Step-by-step changes to a minibinder against a UspA domain-containing protein

The target is a UspA domain-containing protein from Rhodocyclales, and the binder is a 77-residue minibinder.

Target sequence: MCQATDNRGNHMLNSPATENLSSDTESHPLRLLIPVDATDATSHAIDYAIRRAQAGSAVKVSLLYVIEPVNSWEVLKFRTRQEIGEHFQQRSEIFLDEAAKALAAAGIASQRHCRQDETVHGILAFAEEHACDEIVVPETKSCSIFSCGLASKLAKESPGIPVVQIREDGRPLH

Starting binder sequence: QDELEKFLIKDLGFKEREAEFLADFIMFLIDDSDVSDDELKKAIVYLLMKYFKVDDDVEKAKQKAAKIVQFLRENNQ

Modelled complex:
């Protein structure tokens, strides 16, 4: 089971802390959803978050790893669904931690999450549930856990949350 | 373990993160298992298709899986 929504659960990064020194125009945090996988494509999305922060936005990142259930007998003959799920959850923590460290090095607050779901549904449900402002994914030429056409599928099914495709240099396609 | 990762990177072109994930999962599957090369190849094809999708991916996945199985057998001998 994959439920890393309350990782350590205390004194987070204090992102929702009360602001005692409010300015006349308070900057609202830009909430980015970055799906994480086992490829280098995640680093391109992280570069985008850094670019947005450097442009003056108060950026907050949700890192989401979606574990698709294994239903193939070719694999289930070796290990049970539970063993596989536990294995992927453990491995997801490694990839999520690495992404979180990269964001922290750039001064960007992040939270790590893991969900067991179909990839497109898992991303969209999370984005809606957490009021994410943008879903950041690599452009479709990447061969990764993100299937070819992920951005198109997300955009087609999104309930209005922008899907931003990211080139290898971290710049959006727009 | 480490040798499989290096093989995946050097000979099959996987990125470091991809090779880590794939090698770890393959080793997880075959630990204490006694299965035929054909069964193992099918499992690896499934993993590649599920987690490393490519446009004309079935034939590429089969080719990579065959090389992985060959590597595993050569390094168990």

Every structure described here, and every gain, loss or tie between designs, is a computational estimate and not a measurement.

The first mutant carried Lys42→Asp, in the binder's third helix. In the starting design, which was the current lead, Lys42 made only slight contact with the target's Glu74. The mutant was predicted to bind about as well as the lead, which stayed in place. Asp42 sat more firmly against Glu74, but both side chains are acidic. Their expected repulsion may have offset whatever the closer contact offered.

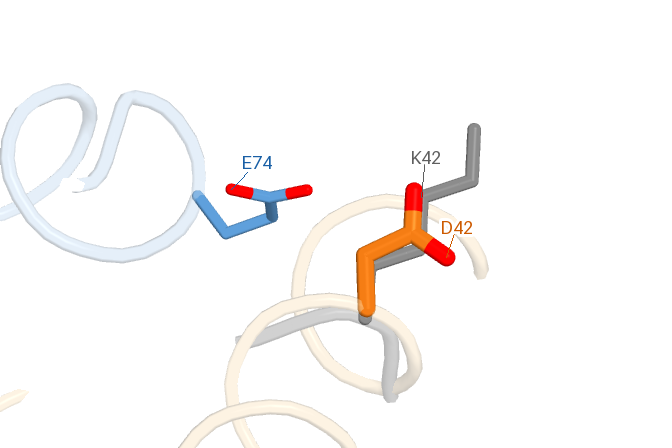
Close-up of Lys42→Asp beside the target's Glu74, with the old side chain in gray, the new one in orange and the target residue in blue. Here and below, any dashes link polar atoms that lie close in one sampled model; the text follows the consensus of the predictions, so the two can differ.

The next mutant carried Lys53→Tyr, in a loop of the binder. Lys53 had no steady contact with the target in the current lead. The mutation was predicted to leave binding essentially unchanged, and the lead was kept. Tyr53 did find new partners, resting against the target's Cys143 and Cys148. The contacts alone do not explain why this added surface brought no predicted benefit.

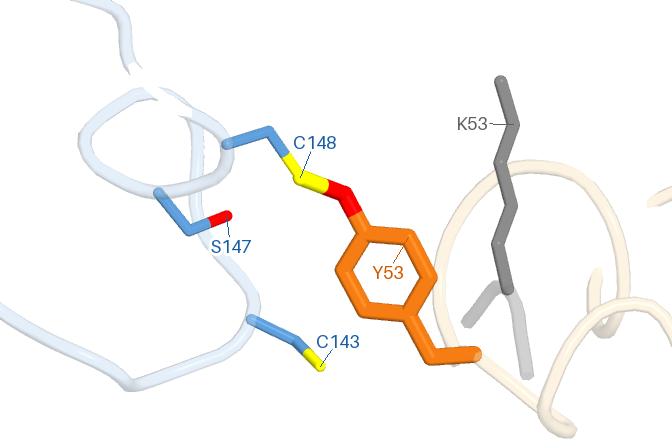
Close-up of Lys53→Tyr near the target's Cys143, Ser147 and Cys148, with the old binder laid onto the new pose.

Glu39→Arg came next, in helix 3. Glu39 lay against the target's Lys77 and formed a salt bridge with it. Despite the reversal of charge, the mutant was predicted to bind about equally well, and the current lead did not change. Arg39 put a second positive charge close to Lys77, which would normally be unfavorable. Elsewhere, the binder's Ser33 gained a hydrogen bond to the target's Arg79, and the binder's Phe52 gained contact with Ile145. These gains may have compensated for the lost salt bridge.

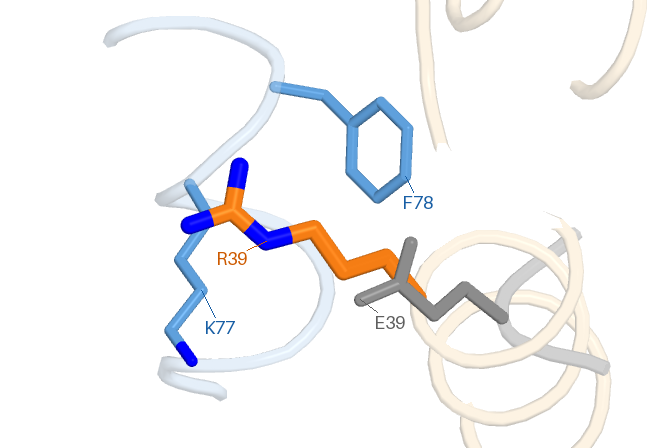
Close-up of Glu39→Arg with the target's Lys77 and Phe78.

The mutation Phe52→Met was then made in helix 3. Phe52 had no steady contact with the target in the current lead. No meaningful change in binding was predicted, so the lead was retained. Met52 only grazed the target's Ala38, while the binder's Glu20 gained a salt bridge with Arg91. One nonpolar side chain had replaced another at a spot with little contact, which may be why the effect was neutral.

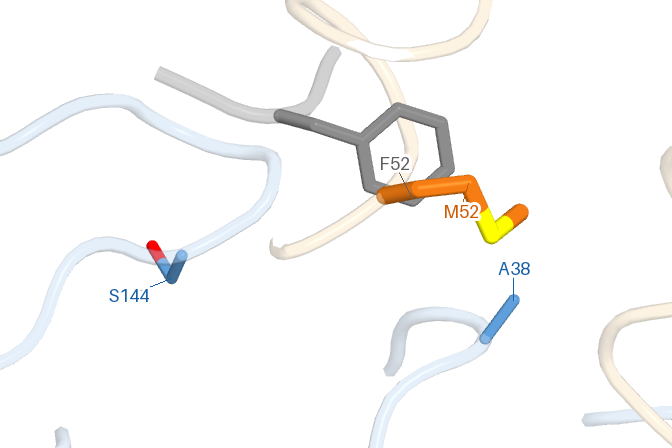
Close-up of Phe52→Met with the target's Ala38 and Ser144.

Position 39 was revisited with Glu39→Val, again starting from a lead in which Glu39 paired with the target's Lys77. This mutant, too, was predicted to be on a par with the lead, which remained as it was. Val39 gave up the salt bridge and lay against Phe78 instead, and the binder's Ala43 gained contact with Glu74. A nonpolar contact may have made up for the lost charge pair.

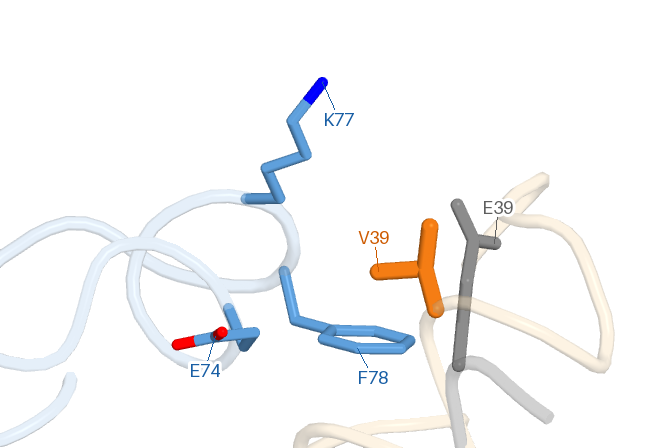
Close-up of Glu39→Val with the target's Glu74, Lys77 and Phe78.

The next mutant carried Tyr46→Gln, in helix 3. Tyr46 rested against the target's Val70, Ser72 and Val75. The mutation was predicted to stabilize the complex, and this mutant became the current lead. Gln46 formed a hydrogen bond to Ser72 and touched Ser72 and Glu74. Other contacts appeared as well: the binder's Phe21 reached Arg91, Tyr51 reached Val70, and Lys53 formed a salt bridge with Glu68. A polar side chain may suit the Ser72 and Glu74 surroundings better than the tyrosine ring did.

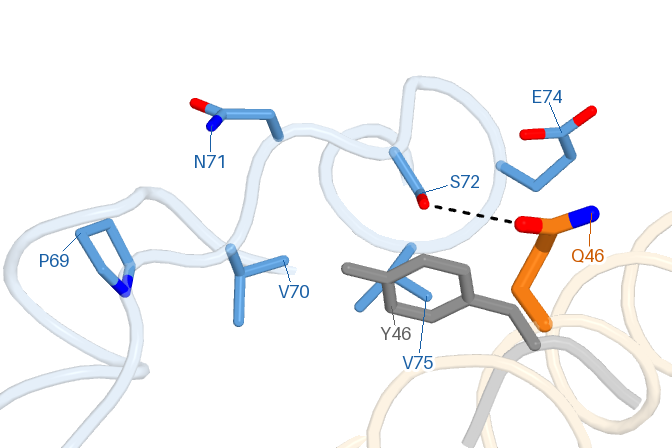
Close-up of Tyr46→Gln with the target's Pro69, Val70, Asn71, Ser72, Glu74 and Val75.

Two mutations were then made together on the Gln46 lead: Glu18→Leu in helix 2 and Leu47→Arg in helix 3. Glu18 lightly touched the target's Ala38 and Thr39, while Leu47 lay against Val75. The double mutant was predicted to bind much worse, so neither mutation was carried forward. The model gave no dependable placement for the new side chains, so their contacts cannot be described. Replacing a nonpolar leucine beside Val75 with a charged arginine is a plausible source of trouble, but the pair was not separated.

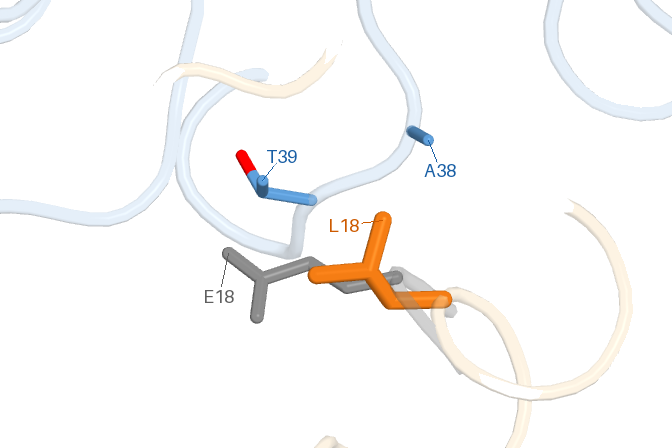
Close-up of Glu18→Leu with the target's Ala38 and Thr39.

The following mutant carried Asp24→Phe, in helix 2. Asp24 formed a hydrogen bond to the target's His87 and a salt bridge with Arg91. The mutation was predicted to destabilize the complex, and the current lead kept Asp24. Phe24 still lay against Arg91 but could offer neither the negative charge nor the hydrogen bond. The loss of those polar interactions probably outweighed the contact that remained.

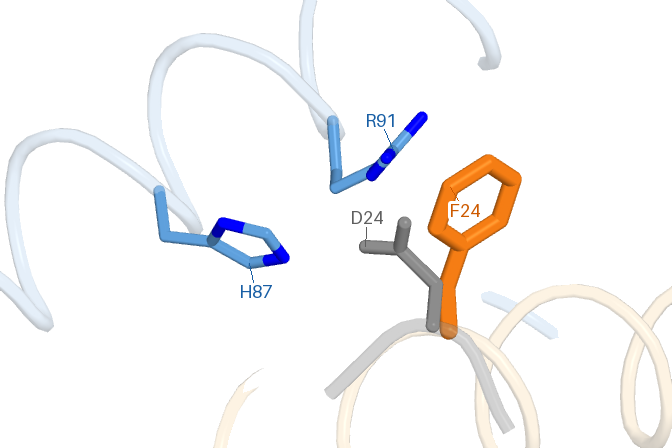
Close-up of Asp24→Phe with the target's His87 and Arg91.

Phe28→Leu was next, also in helix 2. Phe28 touched the target's Arg79, Glu83, Ile84 and His87, and its backbone formed a hydrogen bond to Arg79. The mutant was predicted to bind worse than the current lead, which was left unchanged. The new pose was too uncertain to read contacts from. Leucine is smaller and lacks an aromatic ring, so it may have filled this site less well.

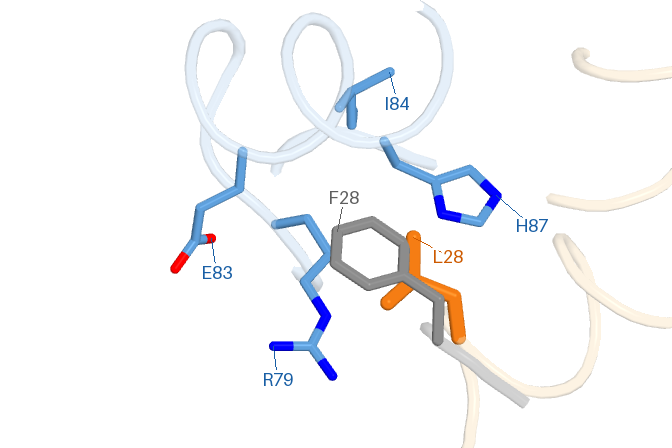
Close-up of Phe28→Leu with the target's Arg79, Glu83, Ile84 and His87.

The next mutant carried Phe25→Lys, in helix 2. Phe25 was in contact with the target's Ile84, His87 and Phe88. Binding was predicted to be far worse, and the current lead kept its phenylalanine. Here again the model did not place the new side chain reliably. A likely reason for the drop is that a charged lysine is a poor substitute for an aromatic, nonpolar side chain beside Ile84 and Phe88.

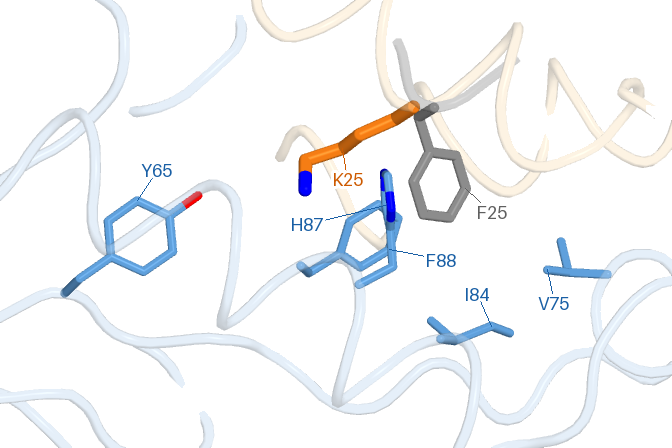
Close-up of Phe25→Lys with the target's Tyr65, Val75, Ile84, His87 and Phe88.

Phe21→Asn followed, in the same helix. Phe21 lay against the target's Phe88, Arg91 and Phe95. The mutant was predicted to bind better and became the current lead, now carrying Asn21 and Gln46. Asn21 formed hydrogen bonds to Arg91 and to the backbone of Ala38, and it still touched Ala38 and Phe95. The binder's Arg17 also gained contact with Thr39. The new hydrogen bonds may have more than repaid the lost aromatic contact.

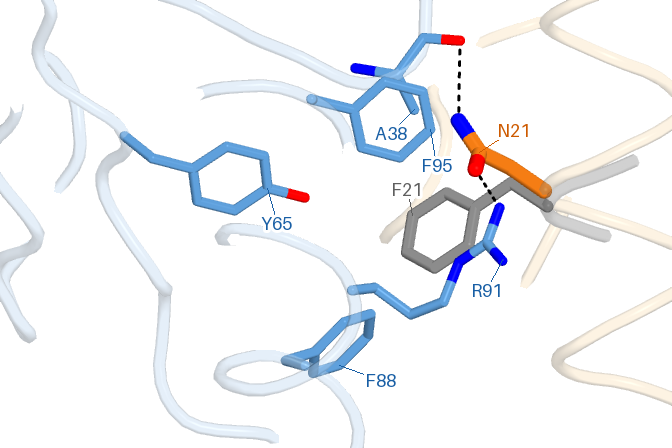
Close-up of Phe21→Asn with the target's Ala38, Tyr65, Phe88, Arg91 and Phe95.

Leu29→Phe was then made in helix 2. Leu29 rested against the target's Phe78. The mutation was predicted to destabilize the complex, so Leu29 stayed in the current lead. Phe29 touched more of the target, namely Val75, Phe78 and Arg79. Yet Asn21 lost its hydrogen bond to the backbone of Ala38, and the binder's Phe25 exchanged contact with Ile84 for contact with Arg91. The bulkier ring may have disturbed its neighbors.

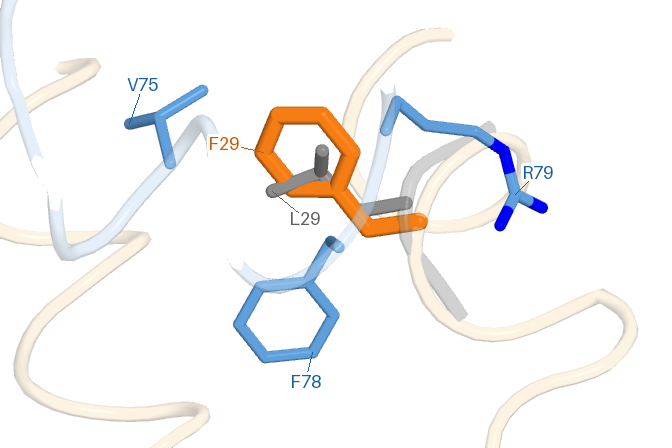
Close-up of Leu29→Phe with the target's Val75, Phe78 and Arg79.

The next mutant combined Glu39→Asp and Gln46→Leu, both in helix 3. Glu39 held a salt bridge with the target's Lys77, and Gln46 was hydrogen-bonded to Ser72 and touched Glu74. Together the mutations were predicted to bind better, and the current lead now carried Asn21, Asp39 and Leu46. Asp39 preserved the salt bridge. Leu46 gave up the hydrogen bond but remained against Glu74, while the binder's Ala43 lost contact with Val75. The contacts do not clearly account for the gain, and it cannot be assigned to either mutation.

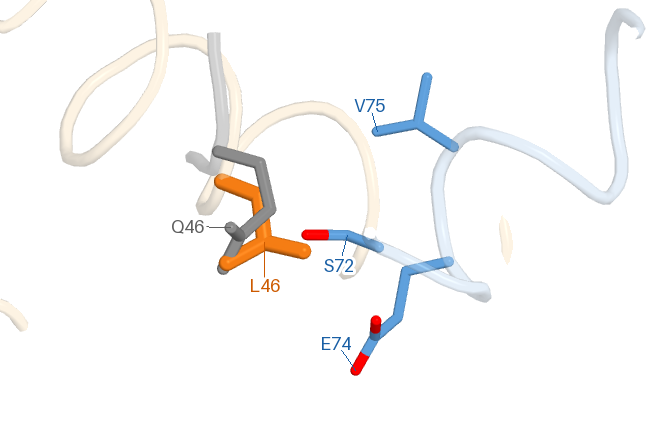
Close-up of Gln46→Leu, made together with Glu39→Asp, with the target's Ser72, Glu74 and Val75.

Glu20→Asp came next, in helix 2. Glu20 had no steady contact with the target in the current lead. The mutant was predicted to bind worse, and Glu20 was retained. This is puzzling from the contacts, because Asp20 formed a salt bridge with the target's Arg91 and Asp39 gained contact with Lys77. Nothing in the modelled interface explains the decline.

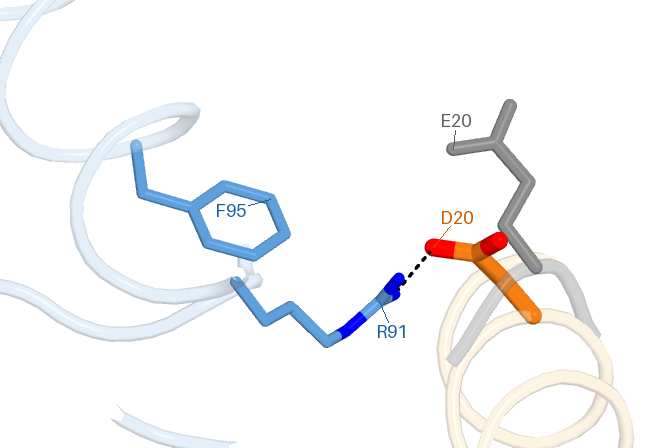
Close-up of Glu20→Asp with the target's Arg91 and Phe95.

The mutation Asp31→Glu was made in a binder loop. The backbone of Asp31 formed a hydrogen bond to the target's Arg79. The predicted binding was level with that of the current lead, which was not replaced. Glu31 kept the same backbone hydrogen bond. Since the side chain took no part in that contact and its charge was unchanged, a neutral effect is reasonable.

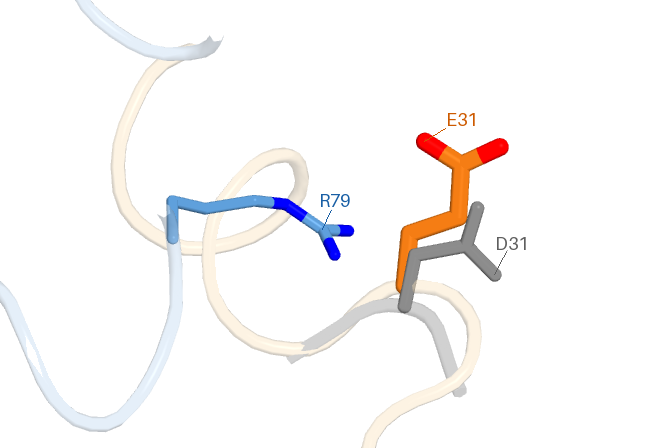
Close-up of Asp31→Glu with the target's Arg79.

Position 29 was then tested with Leu29→Tyr. As before, Leu29 lay against the target's Phe78. The mutant was predicted to bind far worse, so the current lead kept leucine. Tyr29 touched Val75, Phe78 and Arg79, but the binder's Leu40 lost contact with Phe78 and Phe25 lost contact with Ile84. As with phenylalanine, a large ring may have fitted poorly here despite its own added contacts.

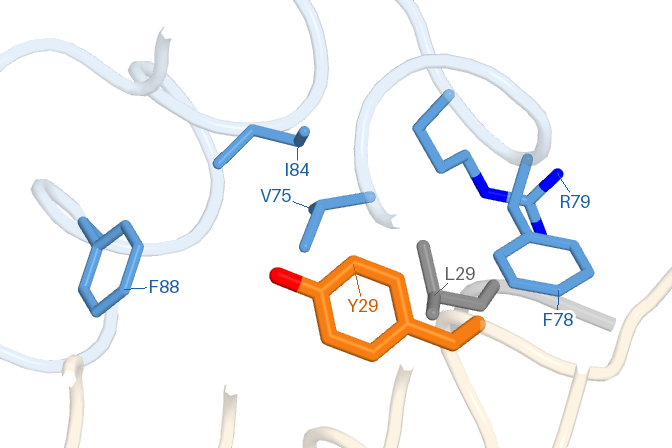
Close-up of Leu29→Tyr with the target's Val75, Phe78, Arg79, Ile84 and Phe88.

Leu29→Met was tried at the same position, where leucine still rested against Phe78. This mutation was predicted to stabilize the complex, and the current lead now carried Asn21, Met29, Asp39 and Leu46. Met29 kept the contact with Phe78. The binder's Phe25 gained contact with Val75 and Asp39 gained contact with Lys77, though Arg17 lost Thr39. Methionine's flexible, nonpolar chain may have suited the site better than a rigid ring.

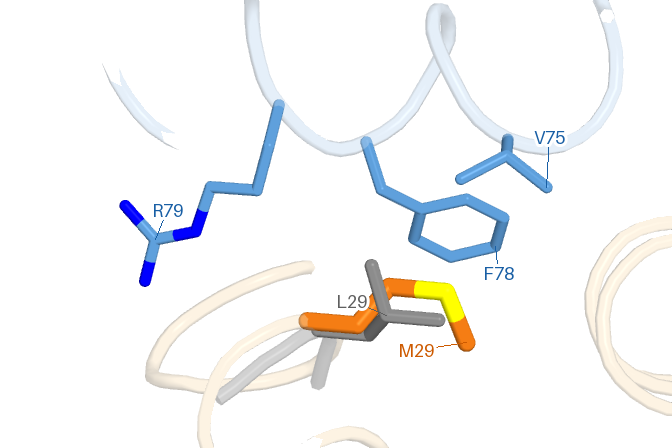
Close-up of Leu29→Met with the target's Val75, Phe78 and Arg79.

The next mutant joined Lys15→Arg, in a loop, with Asn21→Ala, in helix 2. Lys15 barely reached the target's Ser142, whereas Asn21 formed hydrogen bonds to Arg91 and to the backbone of Ala38. The pair was predicted to bind far worse, and the current lead was unchanged. Arg15 made only slight contact with Lys141, and Ala21 had no steady contact. The binder's Arg17 also lost its salt bridge with Asp40. Alanine cannot replace asparagine's side-chain hydrogen bonds, which may have contributed, but the two mutations were not tested apart.

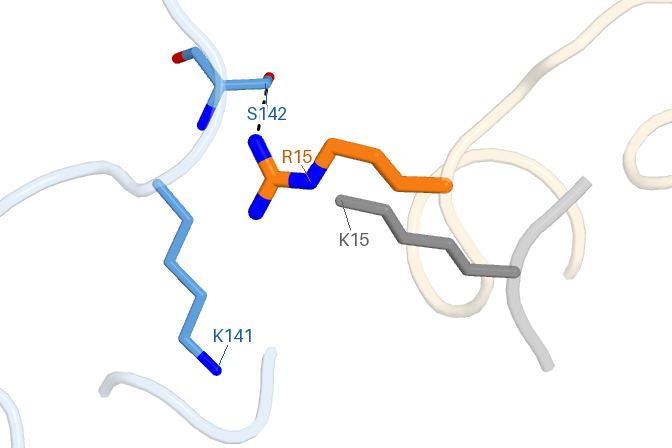
Close-up of Lys15→Arg, made together with Asn21→Ala, with the target's Lys141 and Ser142.

The best design overall was therefore the Met29 mutant, which also carried Asn21, Asp39 and Leu46. It was predicted to bind far better than the starting design.

Best binder sequence: QDELEKFLIKDLGFKEREAENLADFIMFMIDDSDVSDDDLKKAIVLLLMKYFKVDDDVEKAKQKAAKIVQFLRENNQ

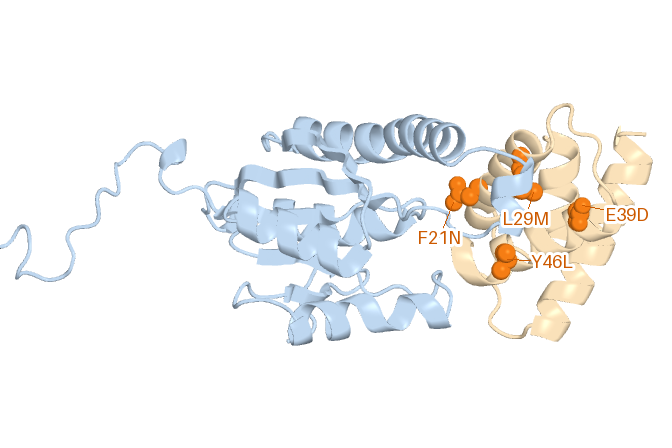
The whole complex of the best design, with the target in pale blue, the binder in pale orange, and the side chains that differ from the start shown as orange spheres.

Taken together, the predictions favor a binder whose second helix matches a mixed surface on this target. Positions 25 and 28 favor phenylalanine, beside Ile84 and His87: lysine at 25 and leucine at 28 were both predicted to be harmful. Position 29 favors a flexible nonpolar side chain against Phe78, with methionine ahead of leucine and both ahead of phenylalanine and tyrosine. More contact at that position did not mean better predicted binding.

The same helix also needs polar groups. Position 24 favors aspartate, which can pair with Arg91 and hydrogen-bond to His87. Position 21 favors asparagine over phenylalanine, with hydrogen bonds to Arg91 and the Ala38 backbone. Alanine there looked poor, though only alongside a change at position 15. Glutamate was preferred to aspartate at position 20, for reasons the contacts do not show.

In the third helix, position 46 favored glutamine over tyrosine. Leucine did better still, but only in company with aspartate at 39, so that preference is less certain. Position 39 tolerated glutamate, arginine and valine equally, which suggests that its salt bridge with Lys77 is not essential. Single changes at positions 31, 42, 52 and 53 made little predicted difference.

The predictions advise against placing a charge where Phe25 sits, bulky rings at position 29, or a nonpolar ring in place of Asp24. Leucine at 18 combined with arginine at 47 is also best avoided, although which of the two does the harm remains unknown.